The target is a DUF2750 domain-containing protein from Thalassospira lucentensis.

Target sequence: MSAQTNSTQTNPAPNTDRYTDFLTAVADFEGVWGLYRNGWLIYPGADDQAFCPFFPSQDAAADWEEGAKTGYIPTAITLVELMEGVLPDLAKNNVAAGIFPTRTDGPFLPSHDQLARDLITAFKASLGSK

Starting binder sequence: MEFSEKDKEMIELFLEMLREEYPDITEEEEEKSKRFMAIALKYAGDGFTEEEVYDLVETMFRLLKRR

Predicted starting complex, target first:
Amino acid sequence: MSAQTNSTQTNPAPNTDRYTDFLTAVADFEGVWGLYRNGWLIYPGADDQAFCPFFPSQDAAADWEEGAKTGYIPTAITLVELMEGVLPDLAKNNVAAGIFPTRTDGPFLPSHDQLARDLITAFKASLGSK
Amino acid sequence: MEFSEKDKEMIELFLEMLREEYPDITEEEEEKSKRFMAIALKYAGDGFTEEEVYDLVETMFRLLKRR
């Protein structure tokens, strides 16, 4: 189902990089989507690096979860709760933030510092457009 | 990460505006907002203009009401 502008863009297209798309969606929604069931999902990754997945939309989270068969529920997280709560907890527990995995692609695994910087940068840019 | 005196002043300005806009703000909500503002300043290279601080106060109001 072609739900979105990635394939329907006017020429020239904006950057279609999934990481950039995630940041744009987060700034627009002022939040992210995670997978929750008595705590946020911590999924085994390669090389002993566990990650907690985050998605730009409920549908993206649901689609990935359907392939991963975790039983976790797509659940919104406000930008405030993400930045002051969820991300610091992941850093404290040495769990990577896994950004926008899909059925065919693994997540982006930015450092916690880089992710926080990218989120705040995108958020700040969105303040001028309101 | 160390905050400059300018950053500390901006956090105080933000909190002052937040309390003025939301006189019924709880201590928990104010502390959460302070932590978010500190994070925003840490990562926002050039800091925030006064107009951007006002927009942040409005954003906090929306997000604090969204459970």

All structures and binding outcomes here are computed predictions rather than measurements.

## Trial 1

The starting binder, our first working design, receives Y43I, L56R and R66V. Its Tyr43, on helix 2, hydrogen-bonds to target Asp113 and lies against Ala116, Arg117 and Ile120. On helix 3, Leu56 touches target Phe123, and Arg66 hydrogen-bonds to the backbone of Phe29 and Glu30.

Computed binding goes down sharply, and the model cannot place the variant reliably. Losing side-chain hydrogen bonds and putting a charge on a hydrophobic patch could both contribute.

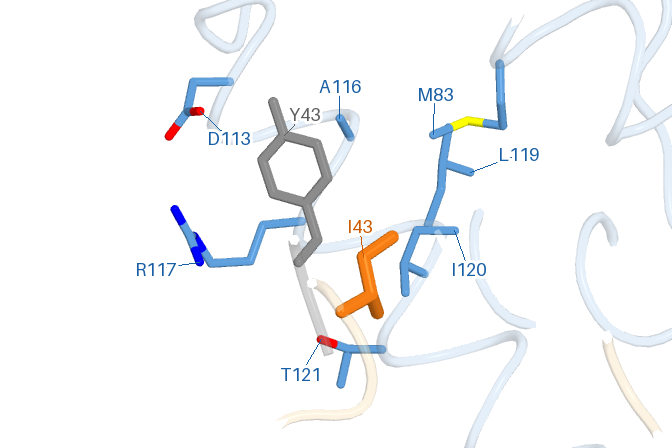
Y43I overlaid on the earlier pose near target Asp113, Arg117 and Ile120, with the old side chain gray, the new one orange and target residues blue. The close-ups each come from a single predicted structure, whose polar contacts are dashed; the description keeps to bonds found in a majority of the models.

## Trial 2

I39G, L56R and L63E replace the binder's Ile39 (helix 2, against target Met83 and Glu84), Leu56 (against Phe123) and Leu63 (helix 3, against Glu30 and Val80).

The variant is a far poorer predicted binder, with no dependable pose. Glycine may loosen the helix, while the new charges probably suit their nonpolar neighbors badly.

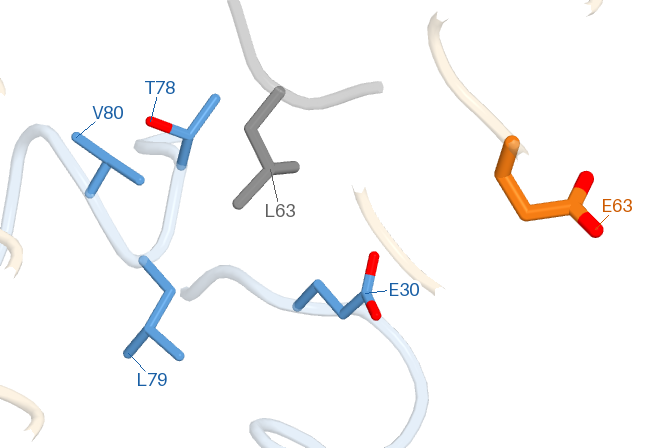
L63E overlaid on the earlier pose near target Glu30 and Val80.

## Trial 3

I39W and M60F enlarge two binder residues: Ile39, beside target Met83 and Glu84, and Met60, which meets Val80 from helix 3.

The pair is expected to hurt greatly. Trp39 touches target Met83 and Ala116, and Phe60 keeps Val80, but binder Lys32 and Phe48 each lose a contact. The rings may be too bulky for a close fit.

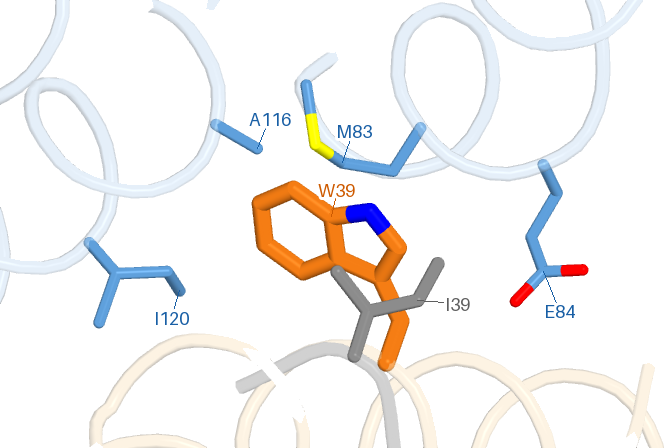
I39W with target Met83, Glu84 and Ala116.

## Trial 4

Next come F36Y, I39P and L56I. Binder Phe36, on helix 2, nestles among target Leu79, Val80, Met83 and Phe123; Ile39 touches Met83 and Glu84, and Leu56 touches Phe123.

This variant underperforms badly in silico and finds no convincing placement. Proline likely disrupts helix 2, so the result says little about the other two mutations.

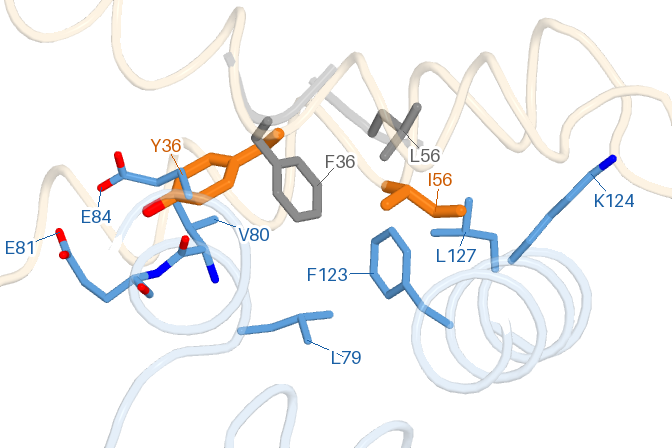
F36Y and L56I overlaid on the earlier pose near target Leu79, Val80 and Phe123.

## Trial 5

K32H changes the binder's helix 2 lysine lying against target Val80 and Glu84. R66F replaces the arginine that bonds to the target backbone at Phe29 and Glu30.

Computed binding falls steeply, leaving the pose uncertain. Phenylalanine cannot make those hydrogen bonds, and both mutations remove positive charge near glutamates, which may explain the drop.

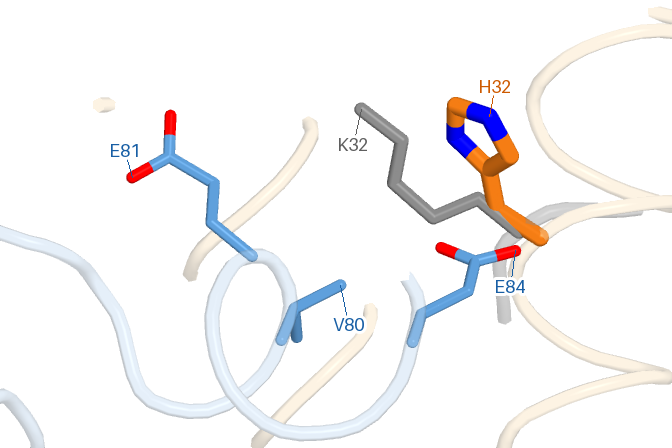
K32H with target Val80, Glu81 and Glu84.

## Trial 6

L63M and R67Q alter the binder's C-terminal end. Leu63 touches target Glu30 and Val80, while the terminal Arg67 has no lasting partner.

The variant is a better predicted binder and becomes the working design. Met63 keeps both contacts and adds target Thr78, Leu79 and Phe123, whereas Gln67 only grazes Glu81. Flexible methionine plausibly fills this hydrophobic patch more fully, though the mutations are not tested separately.

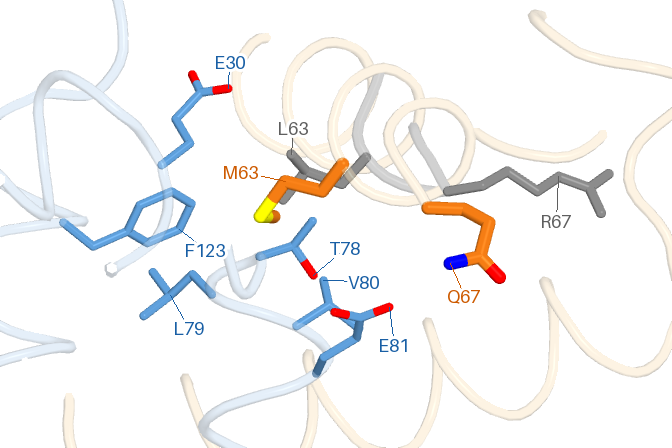
L63M and R67Q with target Glu30, Thr78, Leu79, Val80, Glu81 and Phe123.

## Trial 7

This trial combines F36V, R62G and R66T. Binder Phe36 now also reaches target Ile120. Arg62, on helix 3, forms a salt bridge with target Glu30, and Arg66 bonds to the nearby backbone and touches Thr78.

The result is far inferior by the score, without a trustworthy pose. Valine probably underfills the hydrophobic site, and neither arginine's replacement is likely to reach its partners.

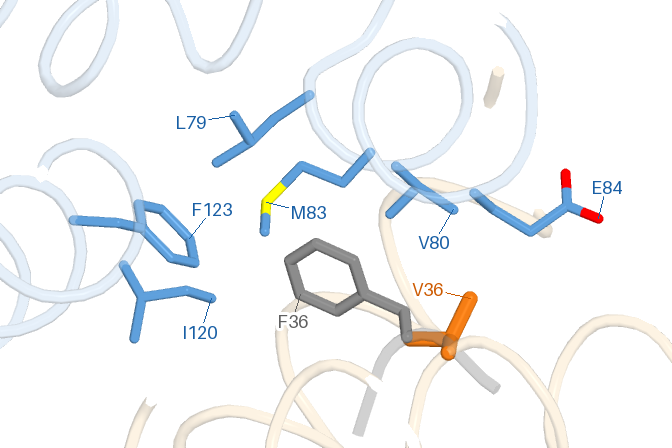
F36V with target Leu79, Val80, Met83 and Phe123.

## Trial 8

F36T replaces the binder's central phenylalanine, alongside E52Q and D55E on helix 3. Glu52 rests on target Lys124; Asp55 touches Leu127 and hydrogen-bonds to the backbone of Gly128.

Computed binding goes down a long way. Thr36 retains only target Val80, Gln52 brushes Lys124 and Leu127, and Glu55 loses Gly128. The missing ring is the likeliest cause, since most of its hydrophobic packing disappears.

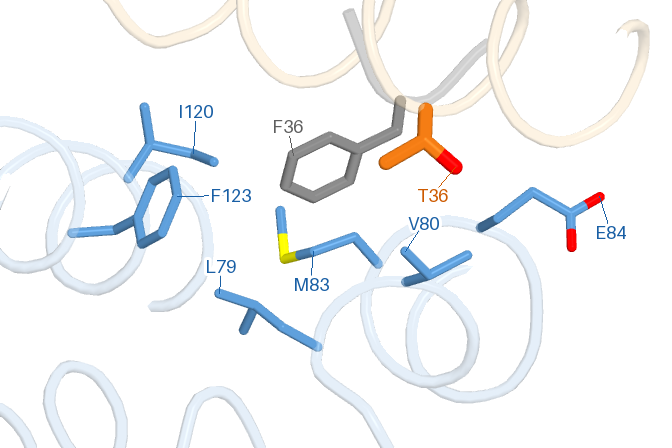
F36T with target Val80, Met83, Ile120 and Phe123.

## Trial 9

I39R and M63E put charges in place of binder Ile39, beside target Met83 and Glu84, and Met63, which spans the patch from Glu30 to Phe123.

These mutations are expected to hurt. Arg39 gains a salt bridge to target Glu84 and Glu63 a hydrogen bond to Thr78, but Glu63 sits near the like-charged Glu81, and binder Phe36 loses Leu79, Met83 and Ile120. The polar gains apparently cannot repay the repulsion and lost packing.

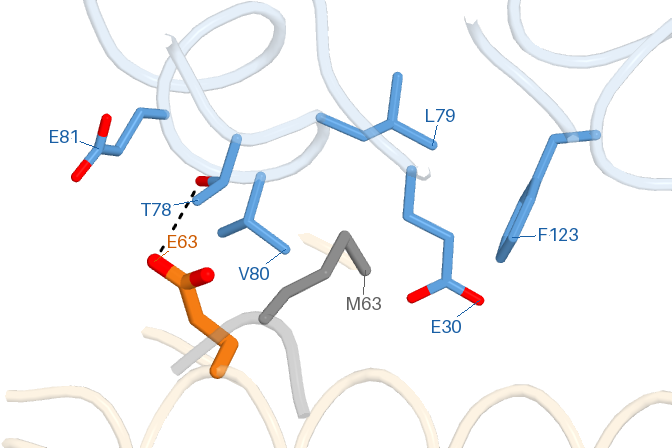
M63E with target Thr78, Val80 and Glu81.

## Trial 10

A40L enlarges the binder's helix 2 alanine facing target Ile120. M63I replaces the methionine whose partners include Leu79 and Phe123.

The variant underperforms in silico. Leu40 adds target Phe123, but Ile63 no longer reaches Leu79 or Phe123, and binder Phe36 loses Ile120 and Phe123. Leucine may crowd the phenylalanine, while branched isoleucine lacks methionine's reach.

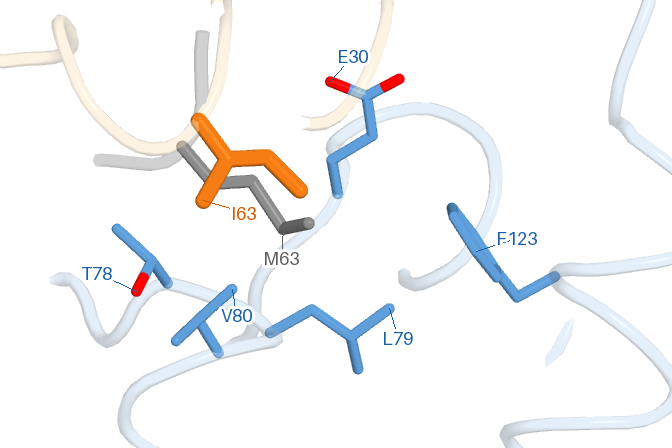
M63I with target Leu79, Val80 and Phe123.

## Trial 11

I39A and T59A trim binder Ile39, against target Met83 and Glu84, and Thr59, against Glu30 and Phe123 on helix 3's contact face.

Computed binding stays about level, and the working design is kept. Ala39 merely skims target Glu84, and Ala59 retains Phe123. Neither position seems to need its larger side chain.

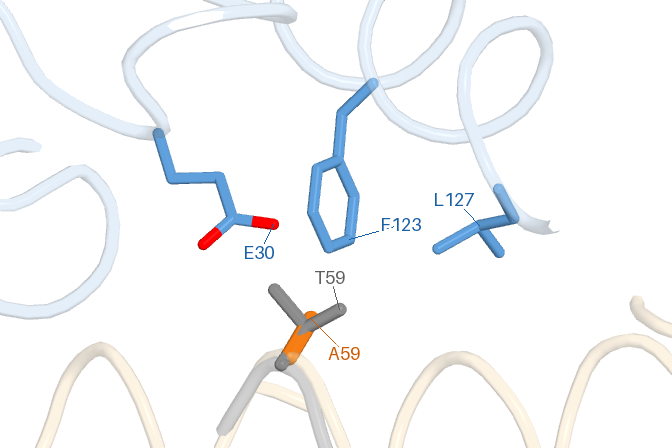
T59A with target Glu30 and Phe123.

## Trial 12

The mutations are D46W, D55I and T59K. Binder Asp46, in a loop, grazes target Lys124; Asp55 contacts Leu127 and Gly128, and Thr59 touches Glu30 and Phe123.

The outcome is a poorer predicted binder. Trp46 finds no stable partner, Ile55 loses target Gly128, and Lys59 forms a salt bridge with Glu30 while touching Phe123 and Leu127. These contacts do not clearly explain the decline.

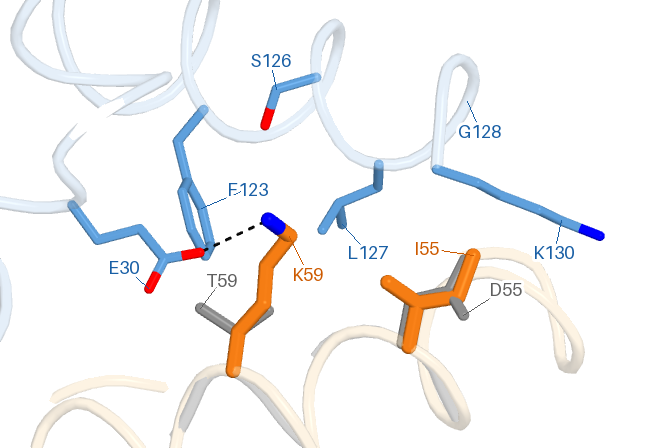
T59K and D55I with target Glu30, Phe123, Leu127 and Gly128.

## Trial 13

I11V changes a binder residue on helix 1, away from the target. D55L replaces the aspartate that touches target Leu127 and bonds to Gly128.

The variant ties by the score and is set aside. Val11 remains out of contact, and Leu55 keeps only target Leu127, suggesting that the Gly128 hydrogen bond is dispensable.

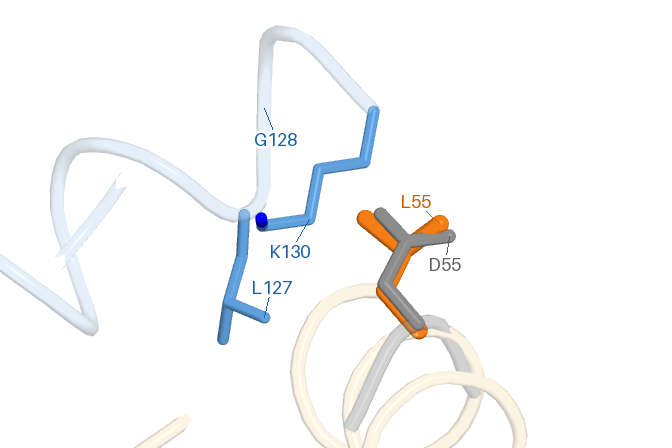
D55L with target Leu127 and Gly128.

## Trial 14

K32Q, Y54K and T59A come together. Binder Lys32 now only brushes target Glu84, Tyr54 on helix 3 makes no persistent contact, and Thr59 touches Glu30 and Phe123.

The variant outperforms the working design in silico and replaces it. Gln32 settles on target Val80, Ala59 keeps Phe123, Lys54 has no partner, and binder Phe36 gains a backbone hydrogen bond to Glu84. Helix 2 may sit more snugly, but no single mutation can be credited.

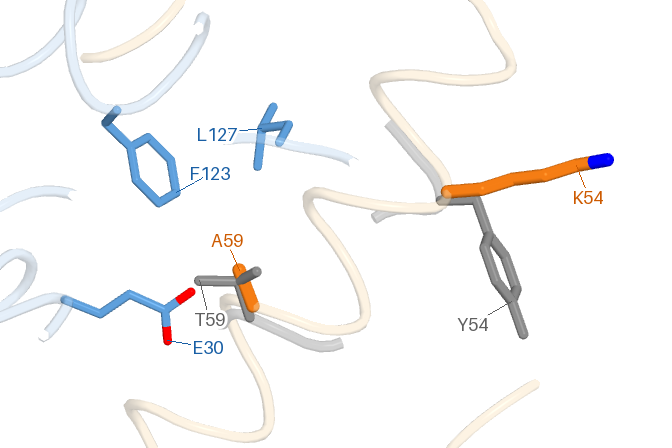
T59A and Y54K with target Glu30, Phe123 and Leu127.

## Trial 15

Q32K, A59Y and Q67K replace binder Gln32, on target Val80; Ala59, on Phe123; and Gln67, which now hydrogen-bonds to Thr78 and touches Glu81.

The combination is expected to hurt severely. Lys32 keeps target Val80, but Lys67 disengages. Tyr59 spreads across Glu30, Val80 and Phe123, while binder Met63 loses Leu79 and Phe36 loses Ile120. The new ring may displace better-fitting neighbors.

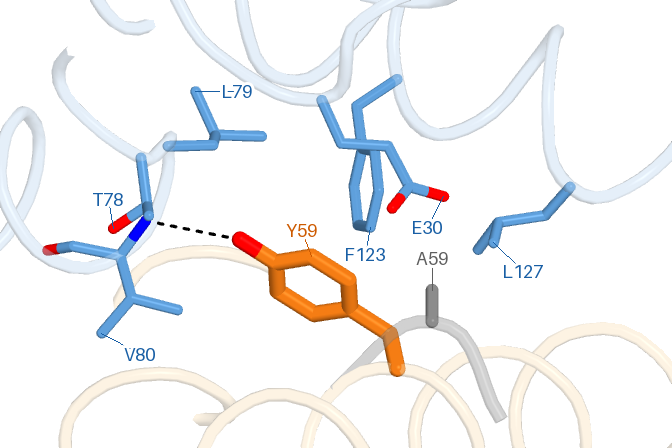
A59Y with target Glu30, Val80 and Phe123.

## Trial 16

A44S changes the binder's helix 2 alanine that skims target Ile120 and Lys124, and L56T changes the leucine on Phe123.

Computed binding hardly moves, so neither is adopted. Both replacements keep the same partners. Position 56 appears to tolerate a smaller, uncharged side chain.

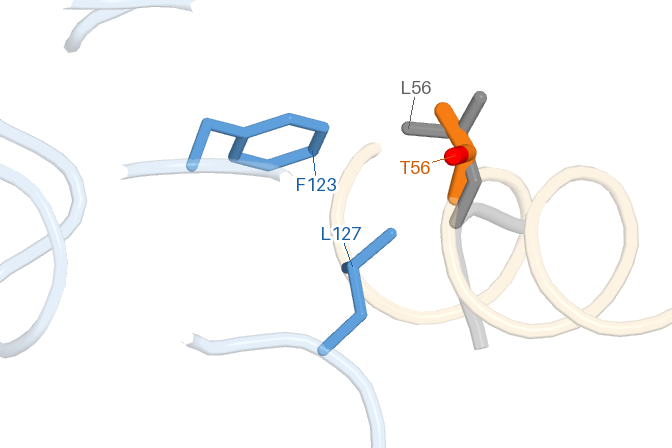
L56T with target Phe123 and Leu127.

## Trial 17

D55L returns, paired with V57A. Binder Asp55 touches target Leu127 and bonds to Gly128; Val57, also on helix 3, has no regular target contact.

The variant is a comparable predicted binder, and the working design stays. Leu55 holds target Leu127 and Ala57 touches nothing, again suggesting that the lost hydrogen bond matters little.

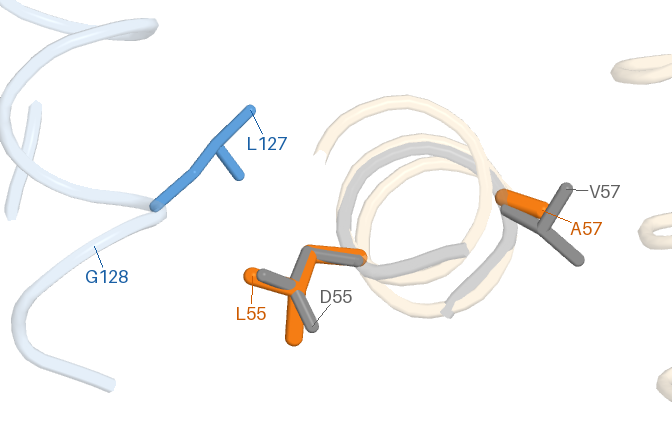
D55L and V57A with target Leu127 and Gly128.

## Trial 18

I39V, A44S and D55L replace binder Ile39 (on target Met83 and Glu84), Ala44 (near Ile120 and Lys124) and Asp55 (on Leu127 and Gly128).

In silico, the variant performs about as well as the working design, which is retained. Val39 keeps target Met83, Ser44 its light contacts, and Leu55 Leu127. Binder Gln32 gains a hydrogen bond to Glu84 as Phe36 loses one, perhaps an even trade.

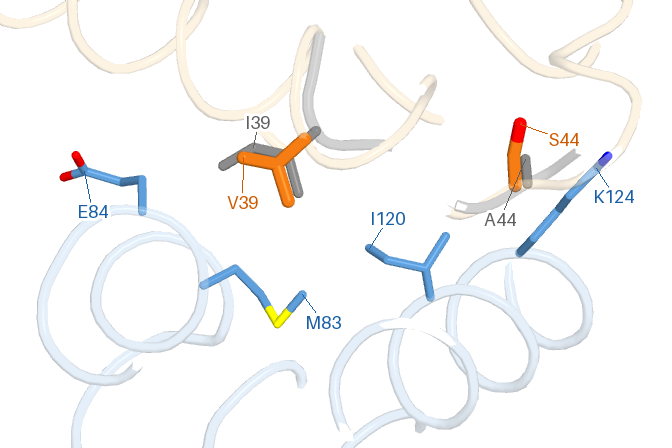
I39V and A44S with target Met83, Glu84, Ile120 and Lys124.

## What this target wants

The best design comes from trial 14 and carries K32Q, Y54K, T59A, L63M and R67Q. It is a far better predicted binder than the start, with a confidently modelled interface.

Final sequence: MEFSEKDKEMIELFLEMLREEYPDITEEEEEQSKRFMAIALKYAGDGFTEEEVKDLVEAMFRMLKRQ

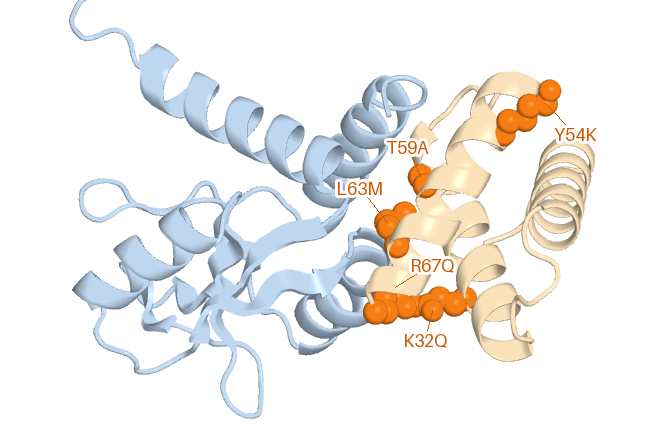
The final complex, with the target pale blue, the binder pale orange and side chains that differ from the start as orange spheres.

The predictions favor covering the target's hydrophobic patch (Leu79, Val80, Met83, Ile120 and Phe123) with phenylalanine at binder position 36 and flexible methionine at 63, supported by Leu56 and Met60.

Around that patch, they favor keeping binder Tyr43 at target Asp113, Arg35 at Glu84, Arg62 at Glu30, Arg66 at the Phe29 backbone and Gln67 at Thr78, while binder Gly47 and Phe48 hold the Lys124 and Leu127 edge. These roles are inferred from contacts and combined mutations.

Small side chains suffice at binder positions 39 and 59, and 55 accepts aspartate or leucine. The predictions argue against extra bulk at 39, 40, 59 or 60, charges at 56 or 63, and glycine or proline within the contact helices. Above all, they disfavor new contacts that come at the expense of packing by binder Phe36 and Met63.